Designing a minibinder for a bacterial Knr4/Smi1-like protein

The target is a bacterial Knr4/Smi1-like domain-containing protein: MVVEFFKKINKGDYKALKISLTKNQIENLMPFYFEGKEEFILFYLTFNGVYFPKGAKISTESFLDVDEDEYYELELEYIYDIEYILEIKEAIKEQSEEVKKFAETHIPFARNAGGNDFFIEIPTGKIKYVSWEYGIEDGLIEVAPSFKDFCGAIEPW

The starting binder has 77 residues: QRPSKRLIFALDRAQNQVAREGFSPELRAIRARAKSFEDSARGLARLLSPEHRKAFLAALARESDDPEMVERIISAV

Computed backbone of the complex, before any changes:
């Protein structure tokens, strides 16, 4: 059975970053529980990170109850390989005490070209985005209810 | 001071565009040294090509609740 992660972007518009991992490797590197982790594991069994050479985007309108004039598209460039997830999770703790606390309950797993990050919230599995110029308090945006929904919503740029 | 999502989006698009124009090291330098949104926005405006700069400044003027800041940025470029 073939598991399709990307529903709205064609196979030629993304590339795997690194050799895929075994389930044991994923579980050892990512010991955190969150809702929807099964789909995250299945993803990393297939792709250890993904690059979008022509760019990608996610519209937030499908998952959020917002007015039409507040619809927006978030750009996406990379879904991180697992080793880089762990590296970024540690590195962002050096920014401030606020970000250090945030990193304890959020896993950075993707970014755009401008260097803003997408996160998985522990334990809910909800996908968040942070515009670093505005910080956690003002720059936090809800994106998708799960990692599975996030992947299914990715569109070509 | 809570920015609208449209202002956040405008900043994001400018950052992404600066990176796409080949100025990722300069973008990282701005982010490491900026002490405010205004510092970041000014740096981005200076790096953007004229076409994208005009679009970014127009978005700032439209979406910001701080018109004096926007005028300072426009004057600096």
């Amino acid at each position: 059975m073939v598991v399709e992660f990307f529903k709205k972007i064609n196979k030629g518009d993304y590339k795997a970053l690194k050799i895929s991992l075994t389930k044991n490797q994923i579980e050892n590197l990512m010991p955190f529980y969150f809702e929807g982790k099964e789909e995250f594991i299945l993803f990393y069994l297939t792709f250890n990170g993904v690059y979008f050479p022509k760019g990608a985007k996610i519209s937030t309108e499908s998952f959020l109850d917002v007015d039409e004039d507040e619809y927006y598209e978030l750009e996406l460039e990379y879904i991180y390989d697992i080793e880089y997830i762990l590296e970024i999770k540690e590195a962002i703790k050096e920014q401030s005490e606020e970000v250090k606390k945030f990193a304890e309950t959020h896993i950075p797993f993707a970014r755009n070209a401008g260097g803003n990050d997408f996160f998985i919230e522990i334990p809910t599995g909800k996908i968040k985005y942070v515009s670093w110029e505005y910080g956690i308090e003002d720059g936090l945006i809800e994106v998708a209810p799960s990692f599975k929904d996030f992947c299914g919503a990715i569109e070509p740029w | 001071q809570r920015p609208s999502k449209r202002l956040i989006f405008a900043l994001d698009r400018a950052q992404n565009q600066v990176a796409r124009e080949g100025f990722s090291p300069e973008l990282r330098a701005i982010r490491a040294r900026a002490k405010s949104f205004e510092d970041s926005a000014r740096g981005l405006a200076r790096l953007l090509s004229p076409e994208h700069r005009k679009a970014f400044l127009a978005a700032l003027a439209r979406e910001s609740d701080d018109p004096e800041m926007v005028e300072r940025i426009i004057s600096a470029v």

The site spans strands and loops of the target. It offers acidic side chains (E75, E133, D138), aromatic rings (Y72, Y129, Y134, W157) and the backbone of a loop around G114. The binder meets it mainly with helix 1, joined by the N-terminal loop and helices 2 and 3. All structures and binding effects here are predicted by computer, not measured in a laboratory. Each variant is made from, and compared with, the best design so far, called the incumbent.

1. What happens with R2E in the N-terminal loop and R20E in helix 1? Predicted binding is sharply reduced. The arginines form salt bridges with target D138 and E75 respectively, and R20 also lies against target W157. With glutamates, no reliable bound arrangement emerges. Repulsion from the acidic surface is a likely cause, though the two replacements cannot be judged separately.

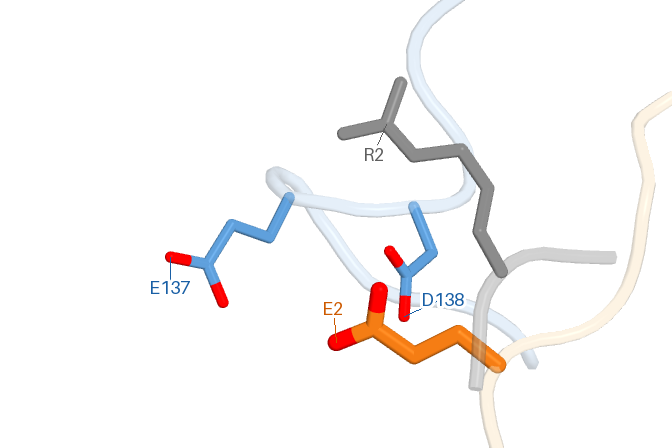
R2E near target E137 and D138, with the variant overlaid on the earlier pose; close-ups show the old side chain in gray, the new in orange and target residues in blue. The close-ups each come from a single predicted structure, whose polar contacts are dashed; the description keeps to bonds found in a majority of the models.

2. How does S40R in helix 3 fare? It comes out ahead in the prediction and becomes the incumbent. Arginine gives up serine's hydrogen bond to target E133 but still rests against that residue, while binder R2 gains a salt bridge to target E137. Extra positive charge probably suits this acidic patch, even though R40 forms no salt bridge here.

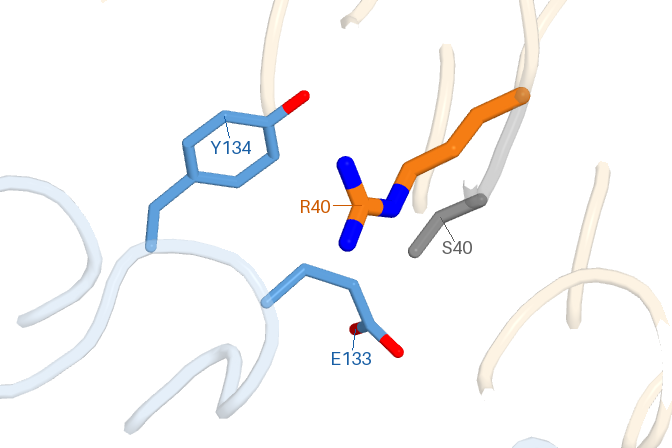
S40R beside target E133 and Y134.

3. What does N16S do in helix 1? The modelled interaction gets stronger, and the replacement is kept. Asparagine hydrogen-bonds to target N112 and the G114 backbone, whereas serine bonds to target E75. Binder R13 also comes to rest on target W157. The smaller polar side chain may let the helix settle more comfortably.

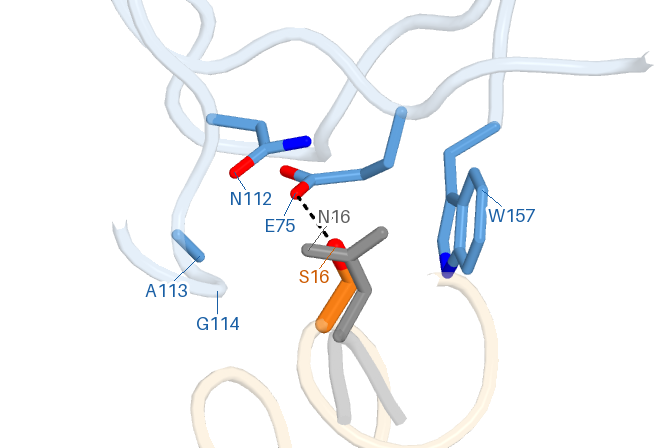
N16S among target E75, N112, A113, G114 and W157.

4. Does L27A in helix 2 change the picture? It is expected to reduce affinity, so leucine stays. Leucine leans on target G114, while alanine makes no lasting contact, and binder R31 loses its hold on target G115. Nonpolar bulk here may help support helix 2 against the target loop.

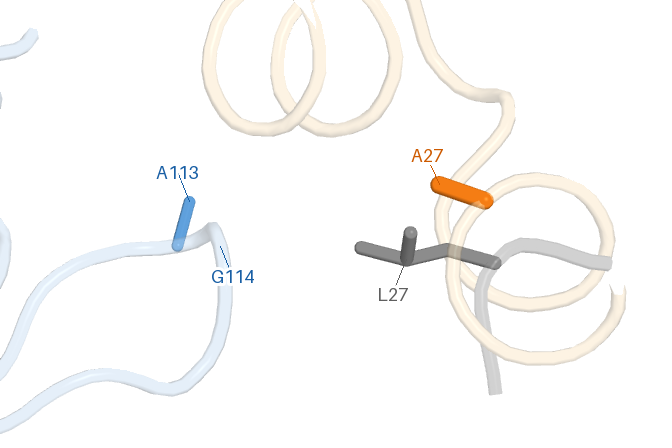
L27A opposite target A113 and G114.

5. What follows from R20T in helix 1? The predicted effect is strongly negative, and R20 stays. Arginine bridges to target E75, hydrogen-bonds to the target P53 backbone and lies against target W157. With threonine, the binder has no dependable placement. A short, neutral side chain presumably lacks both the reach and the charge for these partners.

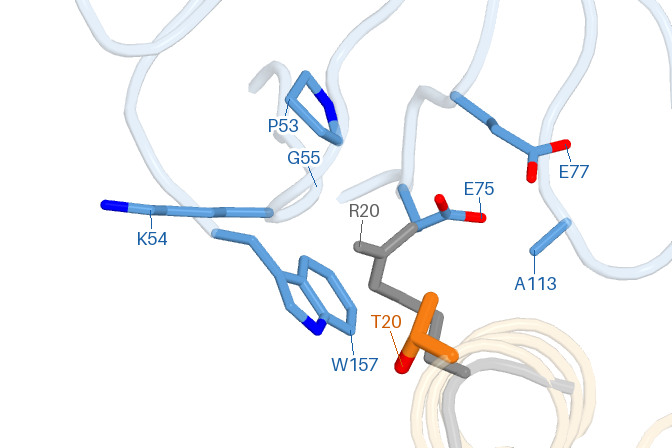
R20T with target P53, E75, E77 and W157.

6. How does L27F in helix 2 compare? Predicted binding is essentially unchanged, and the incumbent stands. Phenylalanine does not keep leucine's contact with target G114, but binder F9 and L11 gain packing elsewhere. Since alanine loses that same contact and fares worse, nonpolar size may matter more than the contact itself.

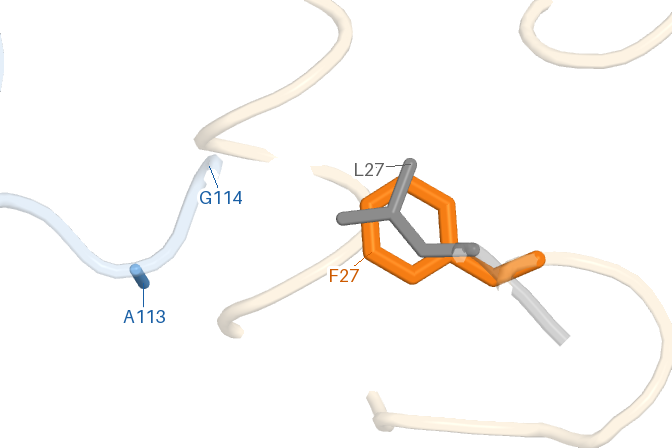
L27F opposite target A113 and G114.

7. What is the effect of R6L in helix 1? This variant comes out behind in the prediction and is dropped. Leucine still touches target E70 and adds contact with target Y72, but it cannot form arginine's salt bridge to E70. At this acidic loop, the added packing apparently does not repay the lost charge.

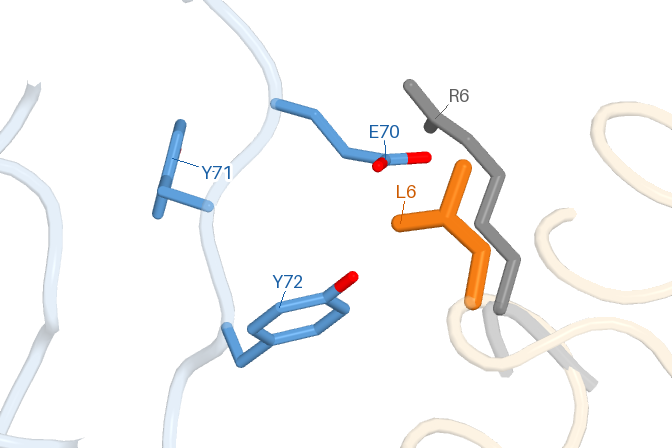
R6L beside target E70, Y71 and Y72.

8. And what of I8L in helix 1? The modelled interaction gets weaker, so isoleucine stays. Both isomers touch target Y134, but leucine exchanges target D138 for S131 and I141. Binder D12 meanwhile loses its hydrogen bond to target S131. Moving the side-chain branch seems enough to disturb the neighbours' fit.

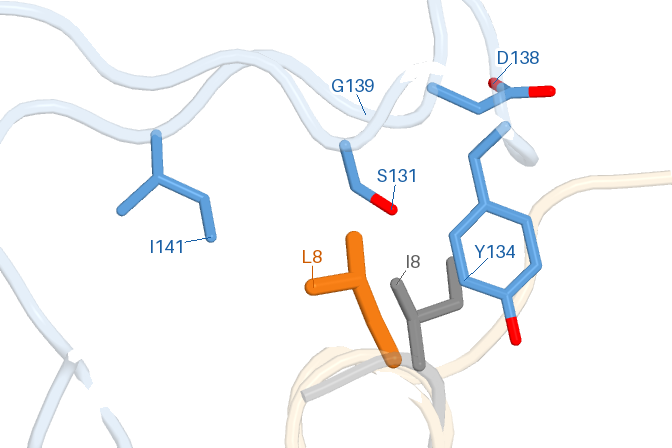
I8L among target S131, Y134, D138 and I141.

9. What happens when S24R and R31K are combined in helix 2? Predicted binding is improved, and both are carried forward. S24 has no regular partner, whereas R24 bridges to target E77. K31 keeps a hydrogen bond to the target G114 backbone but gives up arginine's contacts with target G115, N116 and E133. Binder R20 and R40 gain salt bridges to target E77 and E133 respectively. Better charge pairing may explain the gain, but neither replacement can be credited alone.

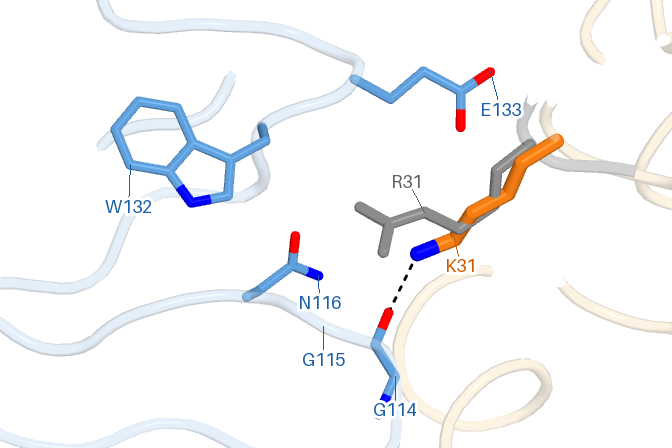
R31K near target G114, G115, N116 and E133.

10. Where do R24P and K31L, at the same positions, lead? The pair is expected to reduce affinity greatly and is discarded. The salt bridge to target E77 and lysine's hydrogen bond to target G114 both vanish, and neither new residue finds a stable partner. Proline may also strain helix 2, but the share of each replacement is unknown.

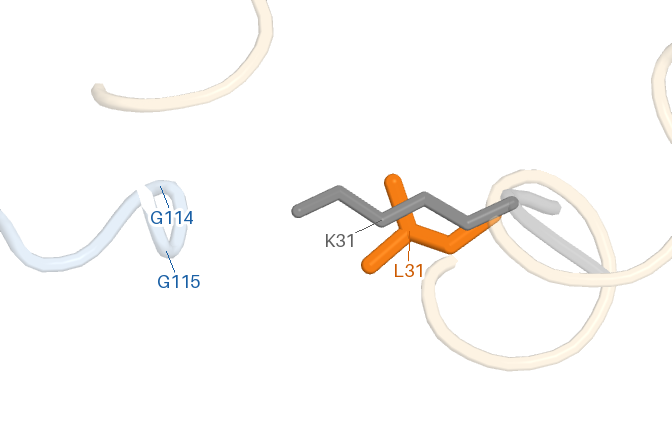
K31L opposite target G114 and G115.

11. What does F9V do in helix 1? It is expected to enhance affinity and joins the incumbent. Phenylalanine touches target Y72, L74, Y129 and I141, while valine keeps just Y72 and L74. However, binder R13 and S16 gain hydrogen bonds to the backbone of target E73 and G114 respectively. Removing the ring may let the helix seat better, so a larger hydrophobic residue is not automatically preferable.

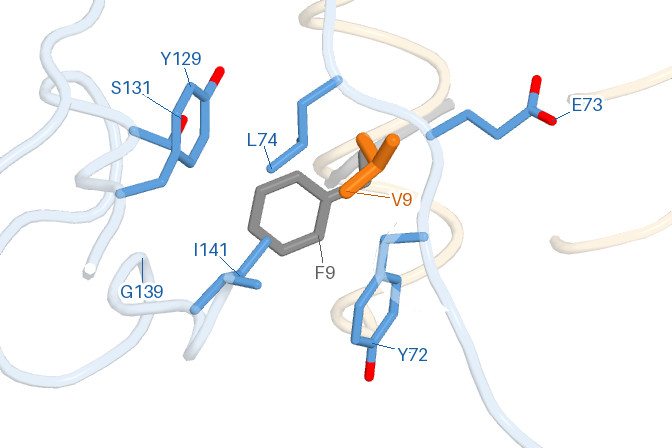
F9V among target Y72, L74, Y129 and I141.

12. How does L27K in helix 2 turn out? It falls far behind in the prediction, and leucine remains. Leucine now only grazes target A113 and G114, and lysine makes no persistent contact. Binder D12 also loses its hydrogen bond to target N116. The slight direct contact does not explain so large an effect; a charge here may upset the binder's own packing.

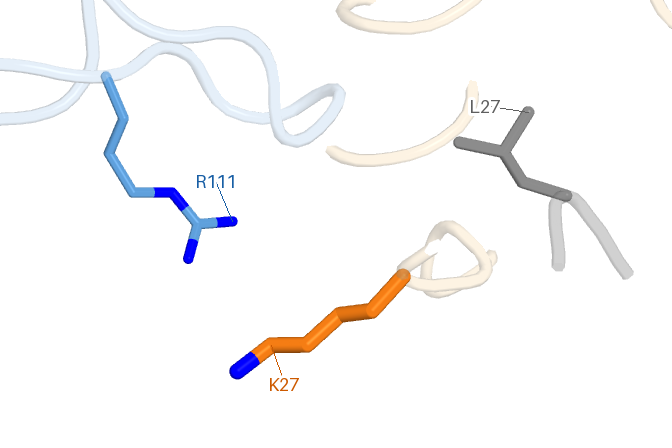
L27K with target R111, the old binder overlaid on the new pose.

13. What comes of R24E in helix 2? The predicted effect is about neutral, and R24 is retained. Glutamate loses the salt bridge to target E77 and a hydrogen bond to the target A113 backbone. Arginine, though, also sits near the like-charged target R111, so its benefits and costs may cancel. A salt bridge in a model need not be an essential one.

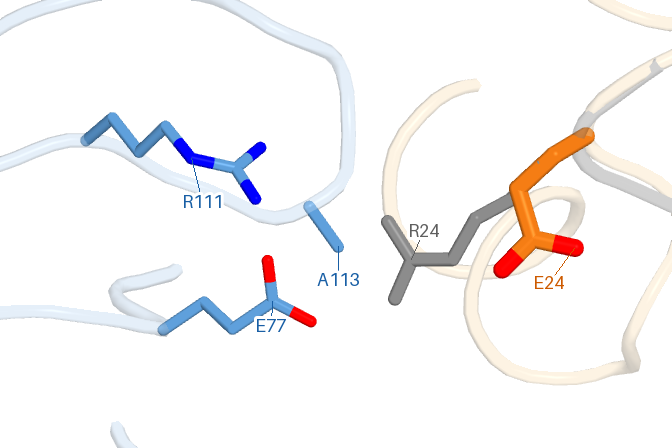
R24E near target E77, R111 and A113.

14. What about R6E in helix 1 together with R24K in helix 2? Predicted binding is reduced, and neither is kept. K24 preserves the bridge to target E77. E6 still touches target Y72 but places a negative charge near target E70, which R6 lies against. Because position 24 tolerates even glutamate, R6E is the likelier cause, though it is not tested alone.

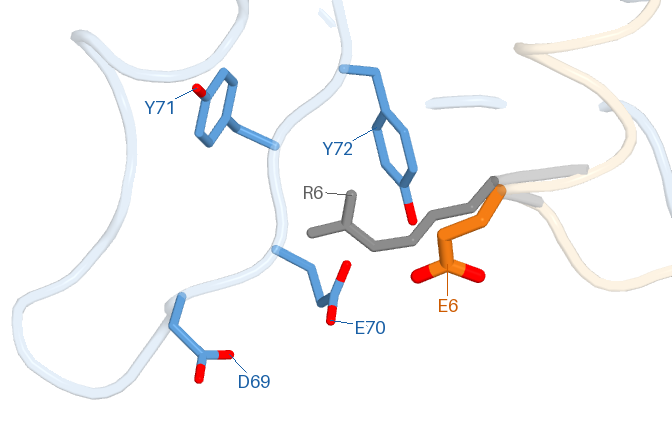
R6E beside target D69, E70 and Y72.

15. How does S16Y in helix 1 fare? The modelled interaction gets much weaker, so serine stays. Tyrosine presses against target E75, A113 and W157 but loses serine's hydrogen bonds to target E75 and G114. Binder R13 and Q17 also lose their bonds to target E73 and W157 respectively. The ring is probably too bulky for this close approach.

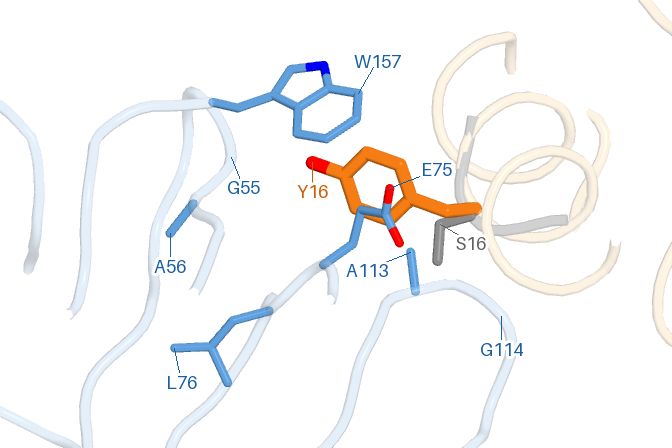
S16Y among target E75, A113, G114 and W157.

16. What does S16N, a return to the starting residue, do now? The predicted effect is negative, and serine is kept. Asparagine matches serine's hydrogen bonds to target E75 and G114 and adds contact with target N112. Yet binder Q17 and R20 lose their bonds to target W157 and P53 respectively. As with tyrosine, extra size seems to come at the neighbours' expense.

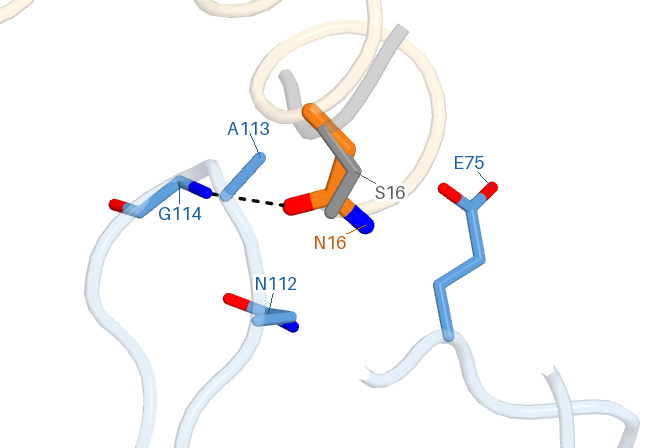
S16N among target E75, N112, A113 and G114.

17. What is the result of R13A in helix 1? It finishes roughly level in the prediction, leaving the incumbent in place. Arginine forms a salt bridge and a backbone hydrogen bond with target E73 and lies against target W157, while alanine merely brushes W157. The contacts do not explain why this loss costs so little.

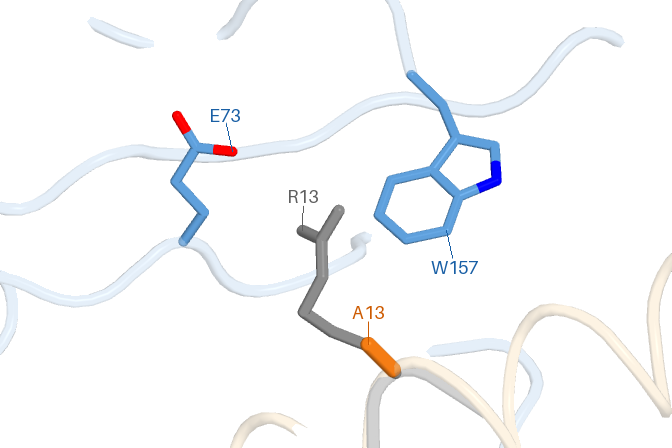
R13A beside target E73 and W157.

18. What happens with R20V in helix 1 and F37L in helix 3? Together they are expected to reduce affinity and are set aside. Valine loses arginine's bridges to target E75 and E77 and its bond to the target P53 backbone, keeping only a faint touch on target A113. Both residues at position 37 just skim target Y134. Given the R20T result, R20V is the likelier cause, although F37L may contribute.

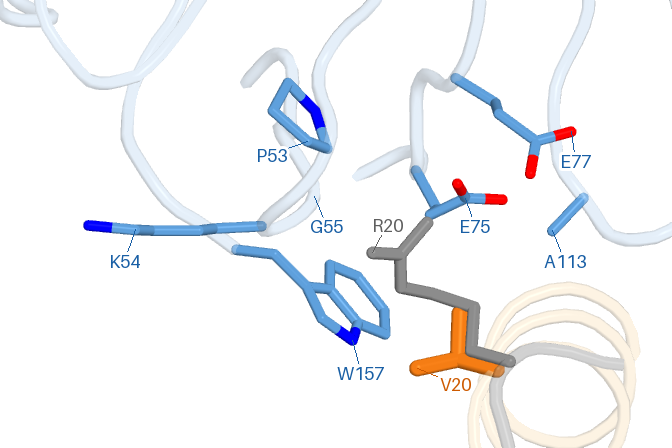
R20V with target P53, E75, E77 and A113.

19. How does D12E in helix 1 compare? Predicted binding is greatly reduced, and aspartate stays. Glutamate keeps the hydrogen bonds to target N116, Y129 and S131, but it presses on the last two and brings its charge near target E133. Binder R13 and S16 lose their bonds to the target backbone. The extra methylene probably adds both crowding and repulsion.

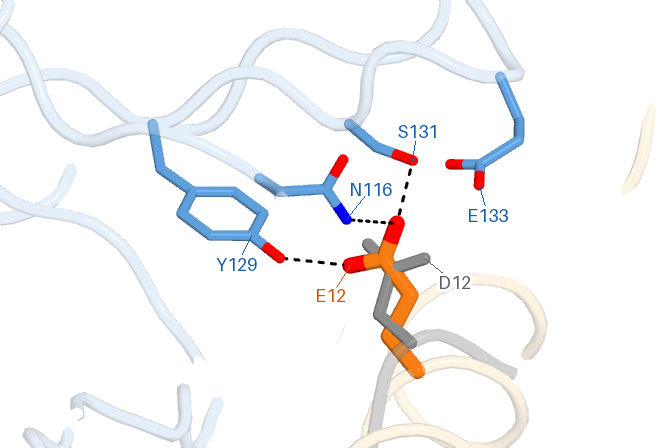
D12E among target N116, Y129, S131 and E133.

The best design carries F9V, N16S, S24R, R31K and S40R. It comes out far ahead of the start in the prediction, with a confidently modelled interface.

Its sequence is: QRPSKRLIVALDRAQSQVAREGFRPELRAIKARAKSFEDRARGLARLLSPEHRKAFLAALARESDDPEMVERIISAV

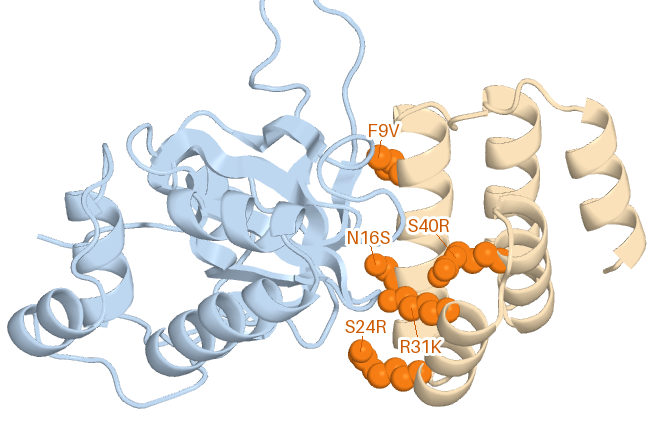
The whole final complex, with the target in pale blue, the binder in pale orange and side chains that differ from the start as orange spheres.

The predictions favor a binder whose helix 1 carries the interface with closely fitted side chains. Position 12 suits aspartate, bonded to target N116, Y129 and S131, and position 16 suits a small serine between target E75 and G114. Valine at 9 is preferred to phenylalanine against target Y72 and L74, and isoleucine at 8 to leucine against target Y134.

They also favor positive charge facing the target's acidic residues, most clearly arginine at 20 for E75 and E77, followed by arginine at 6 near E70 and at 40 near E133. In helix 2, position 27 does best with a sizeable nonpolar residue, and lysine at 31 can bond to the target G114 backbone. Positions 13 and 24 appear more forgiving than their contacts suggest.

The changes to avoid, on these predictions, are longer or bulkier side chains at 12 and 16, alanine or lysine at 27, proline at 24 combined with leucine at 31, and removal or reversal of the positive charge at 6 or 20.